Mutations in a minibinder against Maturase K

The target is Maturase K from Rotaria sp. Silwood2, possibly a single domain of the protein.

Target sequence: MMFKQLIRQFFSNKSQLTCLRFDIADDNSPINIHQCLTLSPHPSSSSIFNKAQYCCLTLRHLYIYLKYTYFLEQLVEYIPNIERLSVIFKRRMDFEPRSKSTIEALIKSNGNWFEKVPKMNYLTLKVFVKKHLEFAYLKWLLNNLNHIQKFKLHLQIYRMYSSSDIMIKEYVVDANFIRQYCMPDIMINMIDFQFYIVSECQLLLNNIENIINSFKIHQCFLNHHWTNVTCFYDPLMSYQHLSSSTVNTLQFMNGLQ

Starting binder sequence: GDADVVRSLYRRVSDGEKLSKEQYQSFFDAAEKLSGELLEAAVHLYAFAIELNIQVHGDEREYEEAKRLFKRLLEKYKEAS

Here is the predicted structure of the unmutated complex.
Amino acid sequence: MMFKQLIRQFFSNKSQLTCLRFDIADDNSPINIHQCLTLSPHPSSSSIFNKAQYCCLTLRHLYIYLKYTYFLEQLVEYIPNIERLSVIFKRRMDFEPRSKSTIEALIKSNGNWFEKVPKMNYLTLKVFVKKHLEFAYLKWLLNNLNHIQKFKLHLQIYRMYSSSDIMIKEYVVDANFIRQYCMPDIMINMIDFQFYIVSECQLLLNNIENIINSFKIHQCFLNHHWTNVTCFYDPLMSYQHLSSSTVNTLQFMNGLQ
Amino acid sequence: GDADVVRSLYRRVSDGEKLSKEQYQSFFDAAEKLSGELLEAAVHLYAFAIELNIQVHGDEREYEEAKRLFKRLLEKYKEAS
Repeated sequence: MMFKQLIRQFFSNKSQLTCLRFDIADDNSPINIHQCLTLSPHPSSSSIFNKAQYCCLTLRHLYIYLKYTYFLEQLVEYIPNIERLSVIFKRRMDFEPRSKSTIEALIKSNGNWFEKVPKMNYLTLKVFVKKHLEFAYLKWLLNNLNHIQKFKLHLQIYRMYSSSDIMIKEYVVDANFIRQYCMPDIMINMIDFQFYIVSECQLLLNNIENIINSFKIHQCFLNHHWTNVTCFYDPLMSYQHLSSSTVNTLQFMNGLQ
Repeated sequence: GDADVVRSLYRRVSDGEKLSKEQYQSFFDAAEKLSGELLEAAVHLYAFAIELNIQVHGDEREYEEAKRLFKRLLEKYKEAS
């Protein structure tokens, strides 16, 4: 059972919680968790709400399902001592209610998240991406968290279309792609990076060997010893499956053996 | 055929649908009849479907039978490879 007032108490400065898991984050549920965790009742109102009243100072681990990206941006304002954050964006990164131009301006800015969540050291992120802007947002997000030590990424990439509904961009998901979109530009403290990426593959002639070898020659992956990857073609869905070693598959299967 | 069943059920999960116990059984039944590269793909898609349904729709305990079926599917794949 979750009520707005109870959830807001979890994120108050009087809370004693150290670990929290929200398994309900859907607009279709009887409890809309995103509305419950919007800690400013009316930003346009003349009421002054002390942000310190709504910060959970004890929360260290949070596992949450989100629909809207703006909620993640608000959430980091209220969990200053977070150490481990696991976020699952449901079907895609949804930018509502914000316009495309607002997001384009946002991703050029510095979110200053190190000052907001300086103790965060472990991020797990599950995302579905359909559009280029969502990749740009993901990159911006990671640049704001470039101080984390451990990053686990589950990414599913759908086919992309232009405004004319003709697909004009096709990503070759290799080491260069991962470096460009799935990692911060500057990695201060990262020692553990795990990924499982599923993407639509237009051609079987995307050379699996070339993709695997791209990690063996790319300087970033060489320097961190992240050169061993698994890549295979899925004839059922015409997907490319790319993982850092067997981590994602083994983690899911661990409890099944 | 069997490949079409697997594709259809996985696409429904990837679109956000929660599959029933009966649909996971149908998914397993179709996947089990596949071989070679198709079976390998179906093993991964089955695991992903369970993971996606748990991640999006919640209660991991609802998927214990689907997980048991996955273990049987994985064993068949290991025997075939």

All structures are computer models, and every effect on binding is predicted from them rather than measured.

Design 1. Carrying Leu45Phe/Phe48Met/Gln55Ile, the binder is probably weaker than the starting baseline. On binder helix 3, Phe45 keeps the leucine's contacts with target Asp234, Leu236 and Met237 and adds His241. Met48 loses target His241 but retains Tyr196, while Ile55 rests against target Ile88. The binder shifts, and no single mutation can be blamed.

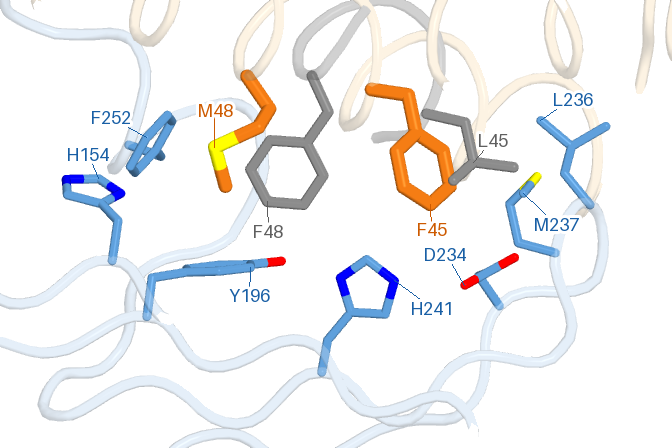
Leu45Phe and Phe48Met near target Tyr196, Leu236 and His241, with old side chains in gray, new ones in orange and target residues in blue. These views use one predicted model apiece and draw its polar contacts as dashes; the discussion ignores those that don't recur across predictions.

Design 2. The predicted consequence of Glu37Leu/Gln55Asp/Phe70Gln is greatly weakened binding. In the baseline, Glu37 lies against target Pro235, Gln55 grazes target Ile88 and His154, and Phe70, on helix 4, meets target Phe252. The variant cannot be placed reliably, so losing the aromatic pairing is only one possible cause.

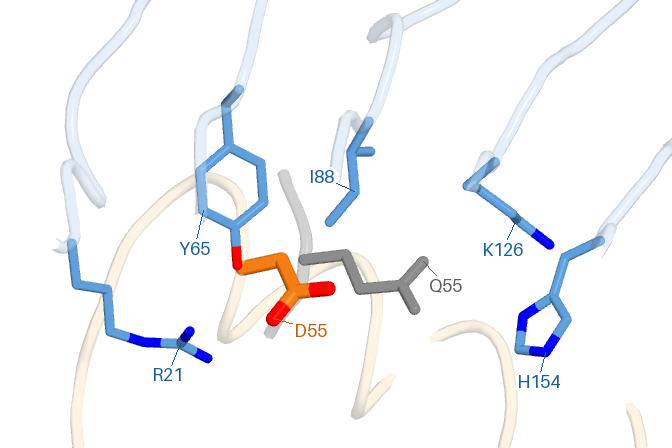
Gln55Asp laid onto the earlier pose, near target Ile88 and His154.

Design 3. Judged against the baseline, Glu51Asp is expected to improve binding. The glutamate hydrogen-bonds to target His154. The shorter aspartate instead contacts target Val247 and Thr249, hydrogen-bonding to both the side chain and backbone of Thr249. This paired grip plausibly holds the carboxylate more firmly. Binder Gln55 also gains target Thr124, and binder Lys71 gains target Phe252. This design becomes the baseline.

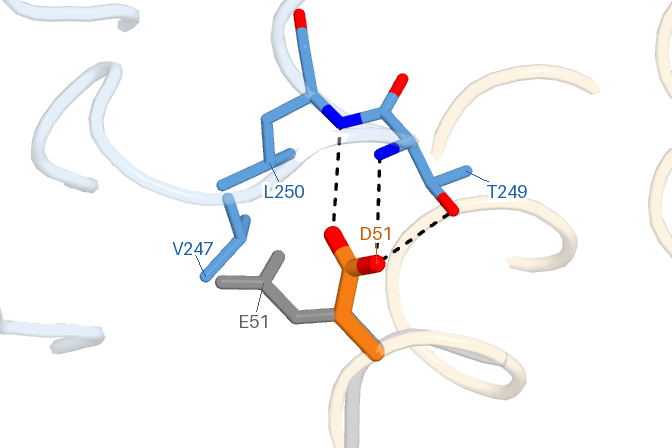
Glu51Asp beside target Val247 and Thr249, with the old binder laid onto the new pose.

Design 4. With His44Phe, the binder is probably about as strong as the baseline. Histidine contacts target Phe232, and phenylalanine extends this to Thr230 and Met253. A nonpolar ring suits these largely hydrophobic neighbors, but the broader contact brings no evident gain. His44 stays.

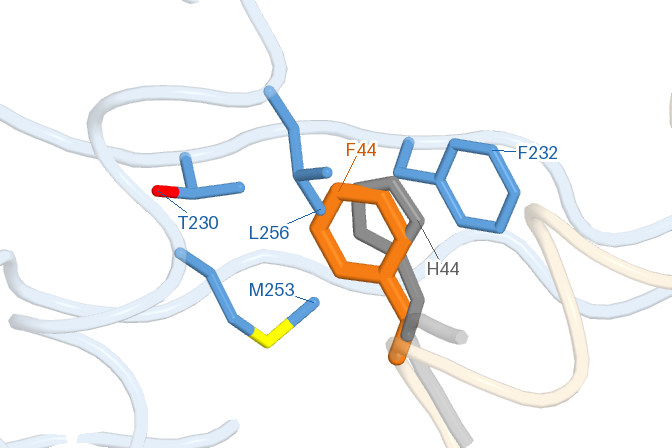
His44Phe near target Thr230, Phe232 and Met253.

Design 5. The computed consequence of Gln55Asn is preserved binding. The shorter amide gives up target Thr124 and hydrogen-bonds to target Lys152, while binder Val43 picks up target Met253. The exchange appears even, and Gln55 is retained.

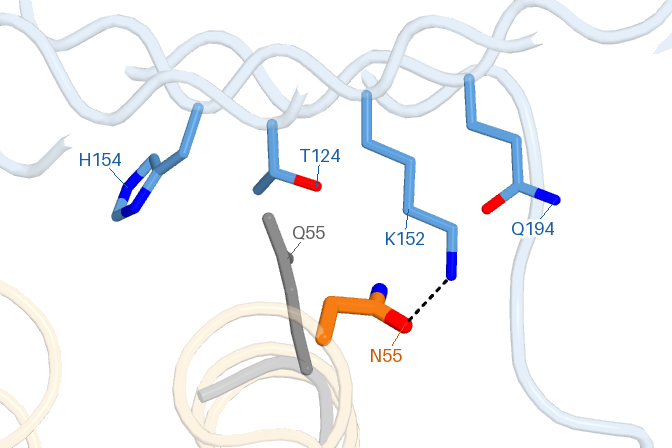
Gln55Asn near target Thr124 and Lys152.

Design 6. Relative to the baseline, Ala41Gln/Phe48Arg/Asp51Ala sharply diminishes predicted binding. Ala41 fits against target Asp234, Pro235 and Leu236, and Phe48 against target Tyr196, Phe232 and His241. No trustworthy bound arrangement emerges for the variant. Alanine cannot make Asp51's hydrogen bonds to target Thr249, and glutamine may crowd position 41, but these effects are not separated.

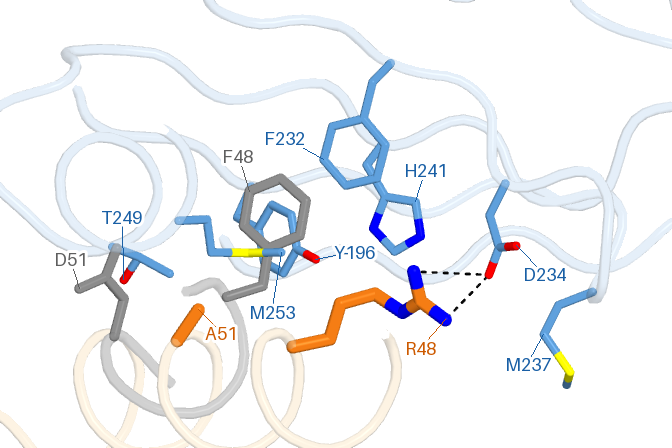
Phe48Arg and Asp51Ala near target Tyr196, His241 and Thr249.

Design 7. Bearing Leu52Tyr, the binder is likely weaker than the baseline. Leucine sits against target His154 and Tyr196, whereas tyrosine moves to target Lys126 and Phe128 and hydrogen-bonds to the Lys90 backbone. The binder shifts: its Ser14 loses hydrogen bonds to target Lys126 and Gln156, and its Leu45 leaves target Asp234. The ring may be too large for the leucine's site.

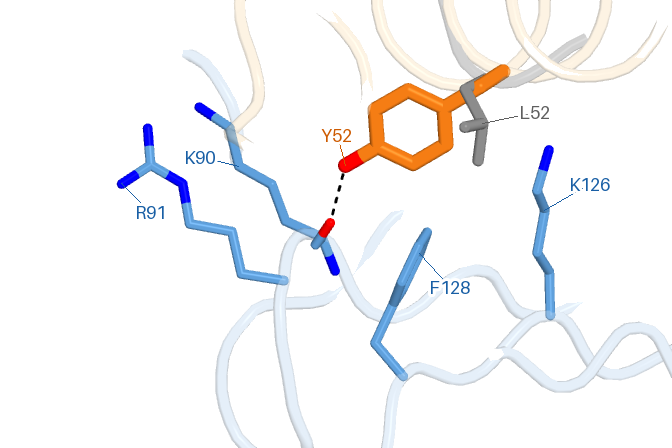
Leu52Tyr near target Lys90, Lys126 and Phe128, with the old binder laid onto the new pose.

Design 8. The modelled consequence of Ser14Tyr, on helix 1, is weakened binding. Tyrosine retains a hydrogen bond to target Gln156, adds one to Glu200 and contacts Tyr239. However, the bond from the binder backbone to target Lys126 disappears, as does the contact between binder Lys71 and target Phe252. These losses may outweigh the additions, and Ser14 stays.

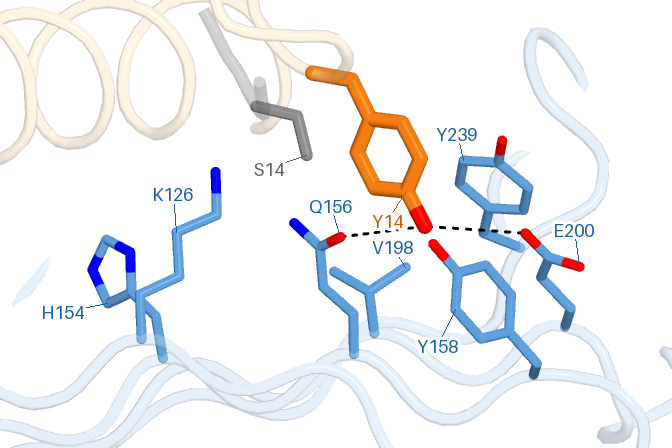
Ser14Tyr near target Lys126, Gln156, Glu200 and Tyr239.

Design 9. Compared with the baseline, Val13Ala/His44Phe/Phe48Arg confers improved predicted binding. Neither residue at position 13 touches the target consistently. Phe44 covers target Phe232, His241 and Met253, while Arg48 leaves Phe232 and His241, stays against Tyr196 and hydrogen-bonds to Ser243. Binder Glu40 gains target Phe232, although Ser14 loses target Gln156 and Gln55 loses target Thr124.

Phe44 may fill in for the departed ring, leaving arginine to supply a polar contact. His44Phe alone has little effect in design 4 and the other mutations are not isolated, so the gain belongs to the combination. All three enter the baseline.

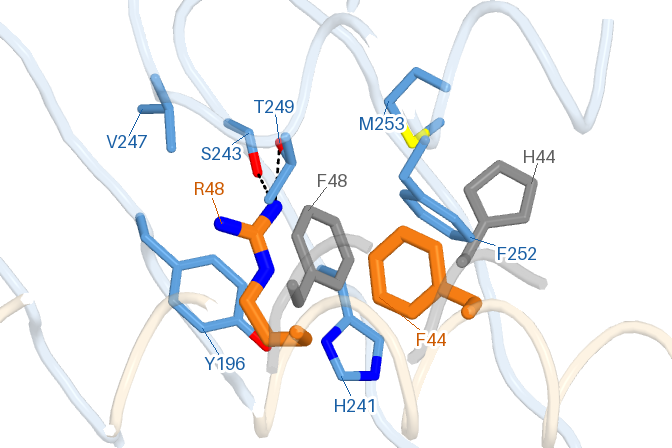
Phe48Arg and His44Phe near target Tyr196, His241, Ser243 and Met253.

Design 10. Carrying Tyr10His/Arg48Lys/Tyr77Phe, the binder is probably weaker than the baseline. Tyr10 hydrogen-bonds to target Tyr196 and lies against Met237 and Tyr239, whereas histidine only brushes Met237. Lys48 keeps target Tyr196 but lacks the bond to Ser243. Phe77 makes a marginal contact with target Leu256, and binder Phe70 loses target Phe252. Shorter reach at positions 10 and 48 may contribute, though neither is tested alone.

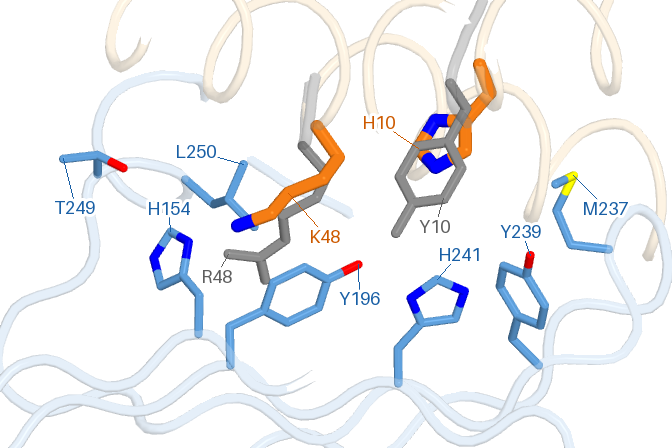
Arg48Lys and Tyr10His near target Tyr196, Met237 and Tyr239.

Design 11. The expected consequence of Arg7Phe is much weaker binding. On helix 1, arginine lies along target Leu236 and Met237 and hydrogen-bonds to the Leu236 backbone. The variant has no dependable placement. A phenyl ring cannot donate that bond, which suggests that this loop needs a polar partner despite its hydrophobic side chains.

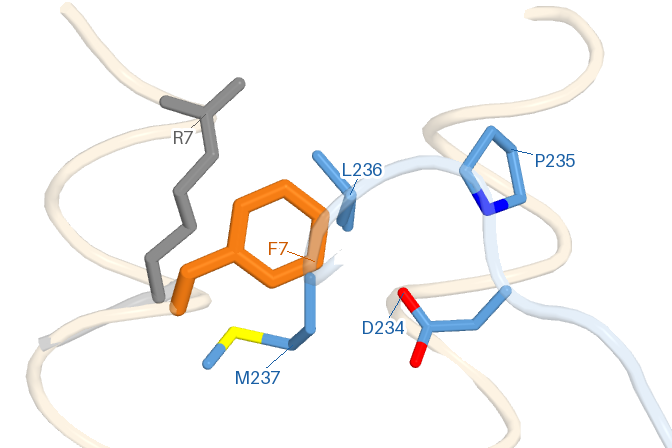
Arg7Phe laid onto the earlier pose, near target Leu236 and Met237.

Design 12. Judged against the baseline, Leu38Phe makes little difference to predicted binding. Both side chains contact target Pro235 and Leu236, so this nonpolar patch seems to accept either. Binder Arg48 loses its bond to target Ser243 and Phe70 loses target Phe252, suggesting that neither contact is decisive here. Leu38 stays.

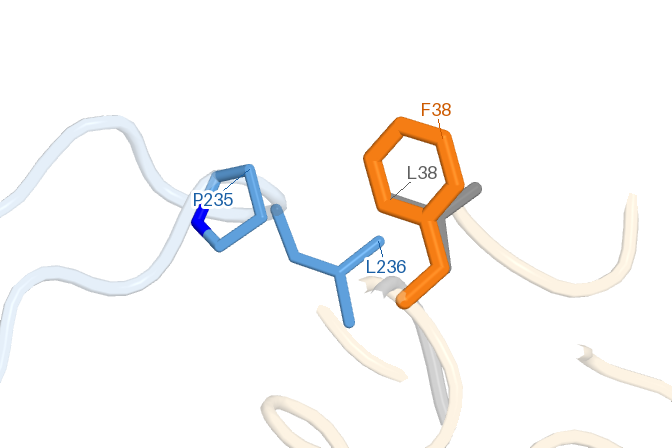
Leu38Phe beside target Pro235 and Leu236.

Design 13. With Asp15Val/Asp51Lys/Tyr77Met, the binder is likely weaker than the baseline. Val15 settles against target Phe128, which aspartate only skims, and position 77 still has no persistent contact. Lys51 trades the hydrogen bond to the target Thr249 backbone for contact with Phe252. Binder Glu40, Arg48 and Leu52 lose target Phe232, Ser243 and Tyr196, respectively. Removing the acceptor at position 51 is a plausible but unisolated cause.

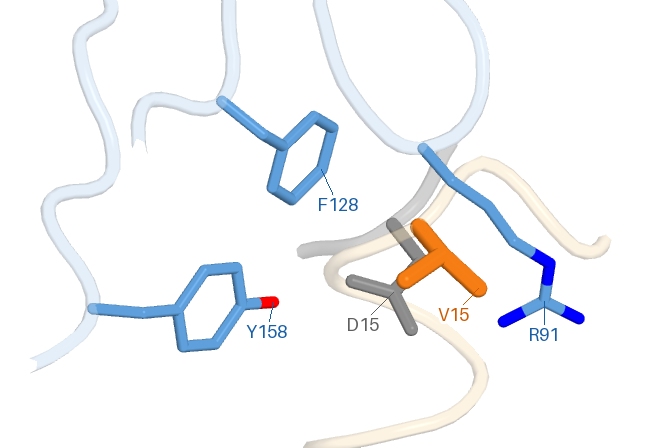
Asp15Val near target Arg91, Phe128 and Tyr158.

Design 14. The predicted consequence of Glu40Met is essentially unchanged binding. Both residues rest on target Phe232. The glutamate's aliphatic stem may already provide the useful contact, and Glu40 is retained.

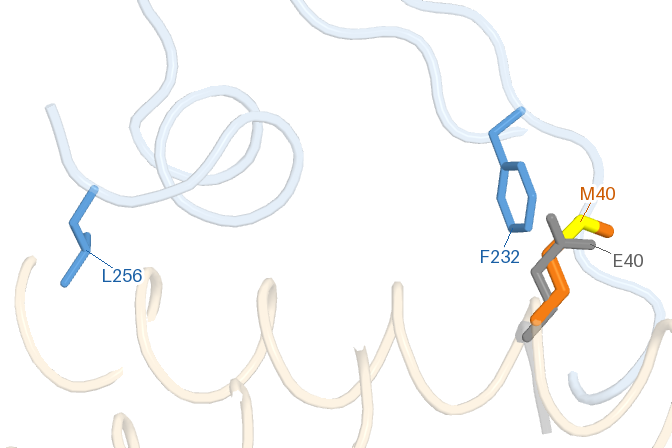
Glu40Met near target Phe232 and Leu256.

Design 15. Relative to the baseline, Arg7Trp/Ala41Phe/His57Lys greatly diminishes computed binding. It replaces the arginine bonded to the target Leu236 backbone, the alanine tucked against that same loop, and the histidine hydrogen-bonded to target Asp23. The variant's position on the target is uncertain. The result echoes designs 6 and 11, but cannot be assigned to one mutation.

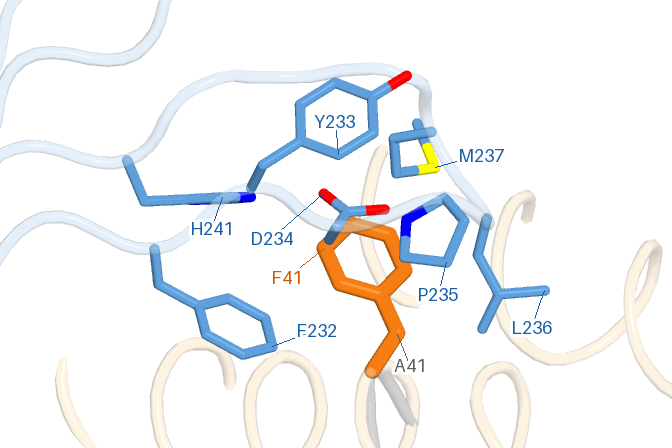
Ala41Phe laid onto the earlier pose, near target Asp234, Pro235 and Leu236.

Design 16. Bearing Leu38Glu/Phe44His/Arg48Phe, the binder is probably far weaker than the baseline. Glu38 keeps target Leu236 but loses Pro235, and His44 retains only target Phe232. Phe48 regains target Phe232 and His241 while giving up the bond to Ser243. Binder Glu40 also leaves target Phe232, while Lys71 gains target Leu256. Reversing part of design 9 and placing a charge on a nonpolar patch may both contribute.

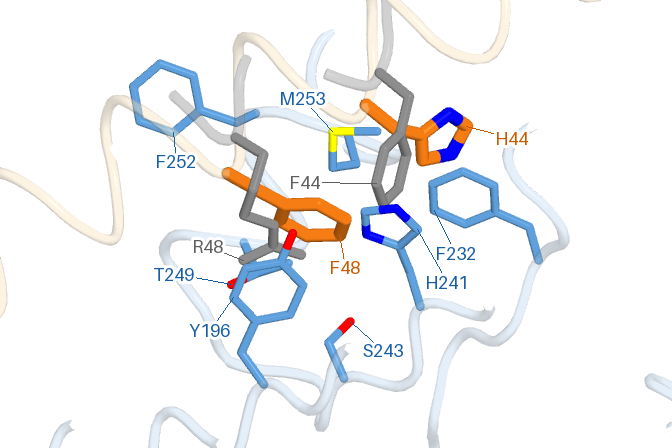
Arg48Phe and Phe44His near target Phe232, His241, Ser243 and Met253.

Design 17. The modelled consequence of Leu74Ile, on helix 4, is preserved binding. Contact moves from target Gly255 to Phe252, and binder Lys78 gains target Leu256. Either aliphatic side chain appears to suit this target helix, and Leu74 stays.

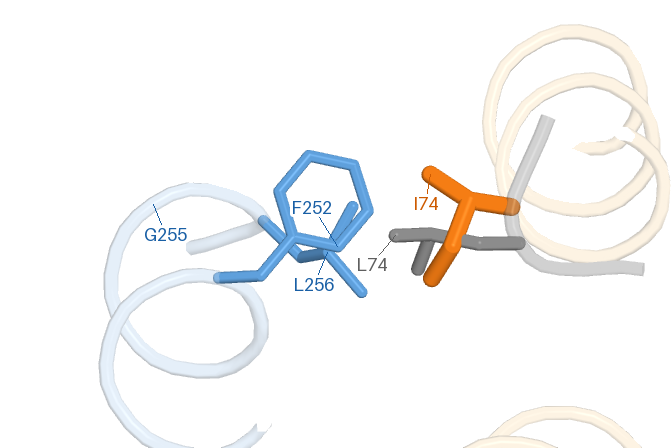
Leu74Ile near target Phe252, Gly255 and Leu256.

The best binder is design 9, which carries Val13Ala/His44Phe/Phe48Arg/Glu51Asp. It has a confidently modelled interface and is predicted to bind far better than the starting design.

Final binder sequence: GDADVVRSLYRRASDGEKLSKEQYQSFFDAAEKLSGELLEAAVFLYARAIDLNIQVHGDEREYEEAKRLFKRLLEKYKEAS

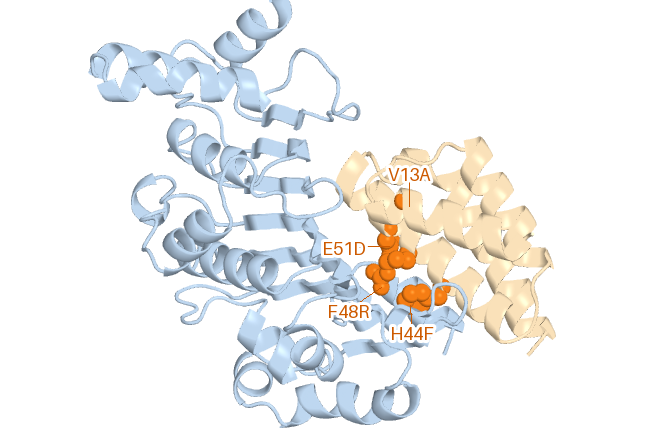
The whole final complex, with the target in pale blue, the binder in pale orange and side chains that differ from the start as orange spheres.

The predictions favor a binder that surrounds the target loop from Asp234 to Met237 with nonpolar contacts and hydrogen-bonds to its backbone. Binder Val6, Tyr10, Leu38, Ala41 and Leu45 supply packing, and Arg7 supplies the bond. Along helix 3, they favor Phe44 over target Phe232, His241 and Met253 in combination with Arg48 at target Tyr196 and Ser243. They also favor a short acceptor, Asp51, at target Thr249, and leucine at position 52 against target His154 and Tyr196. Binder Ser14 and His57 add hydrogen bonds to target Lys126 and Asp23, while Phe70 and Leu74 cover the target helix at Phe252 and Gly255.

Binder positions 38, 40, 55 and 74 tolerate phenylalanine, methionine, asparagine and isoleucine, respectively, without predicted gain. The predictions argue against phenylalanine at position 7 and tyrosine at 14 or 52. On the weaker evidence of combined mutations, they also disfavor enlarging Ala41, shortening Tyr10, placing a charge at 38 and removing the carboxylate at 51.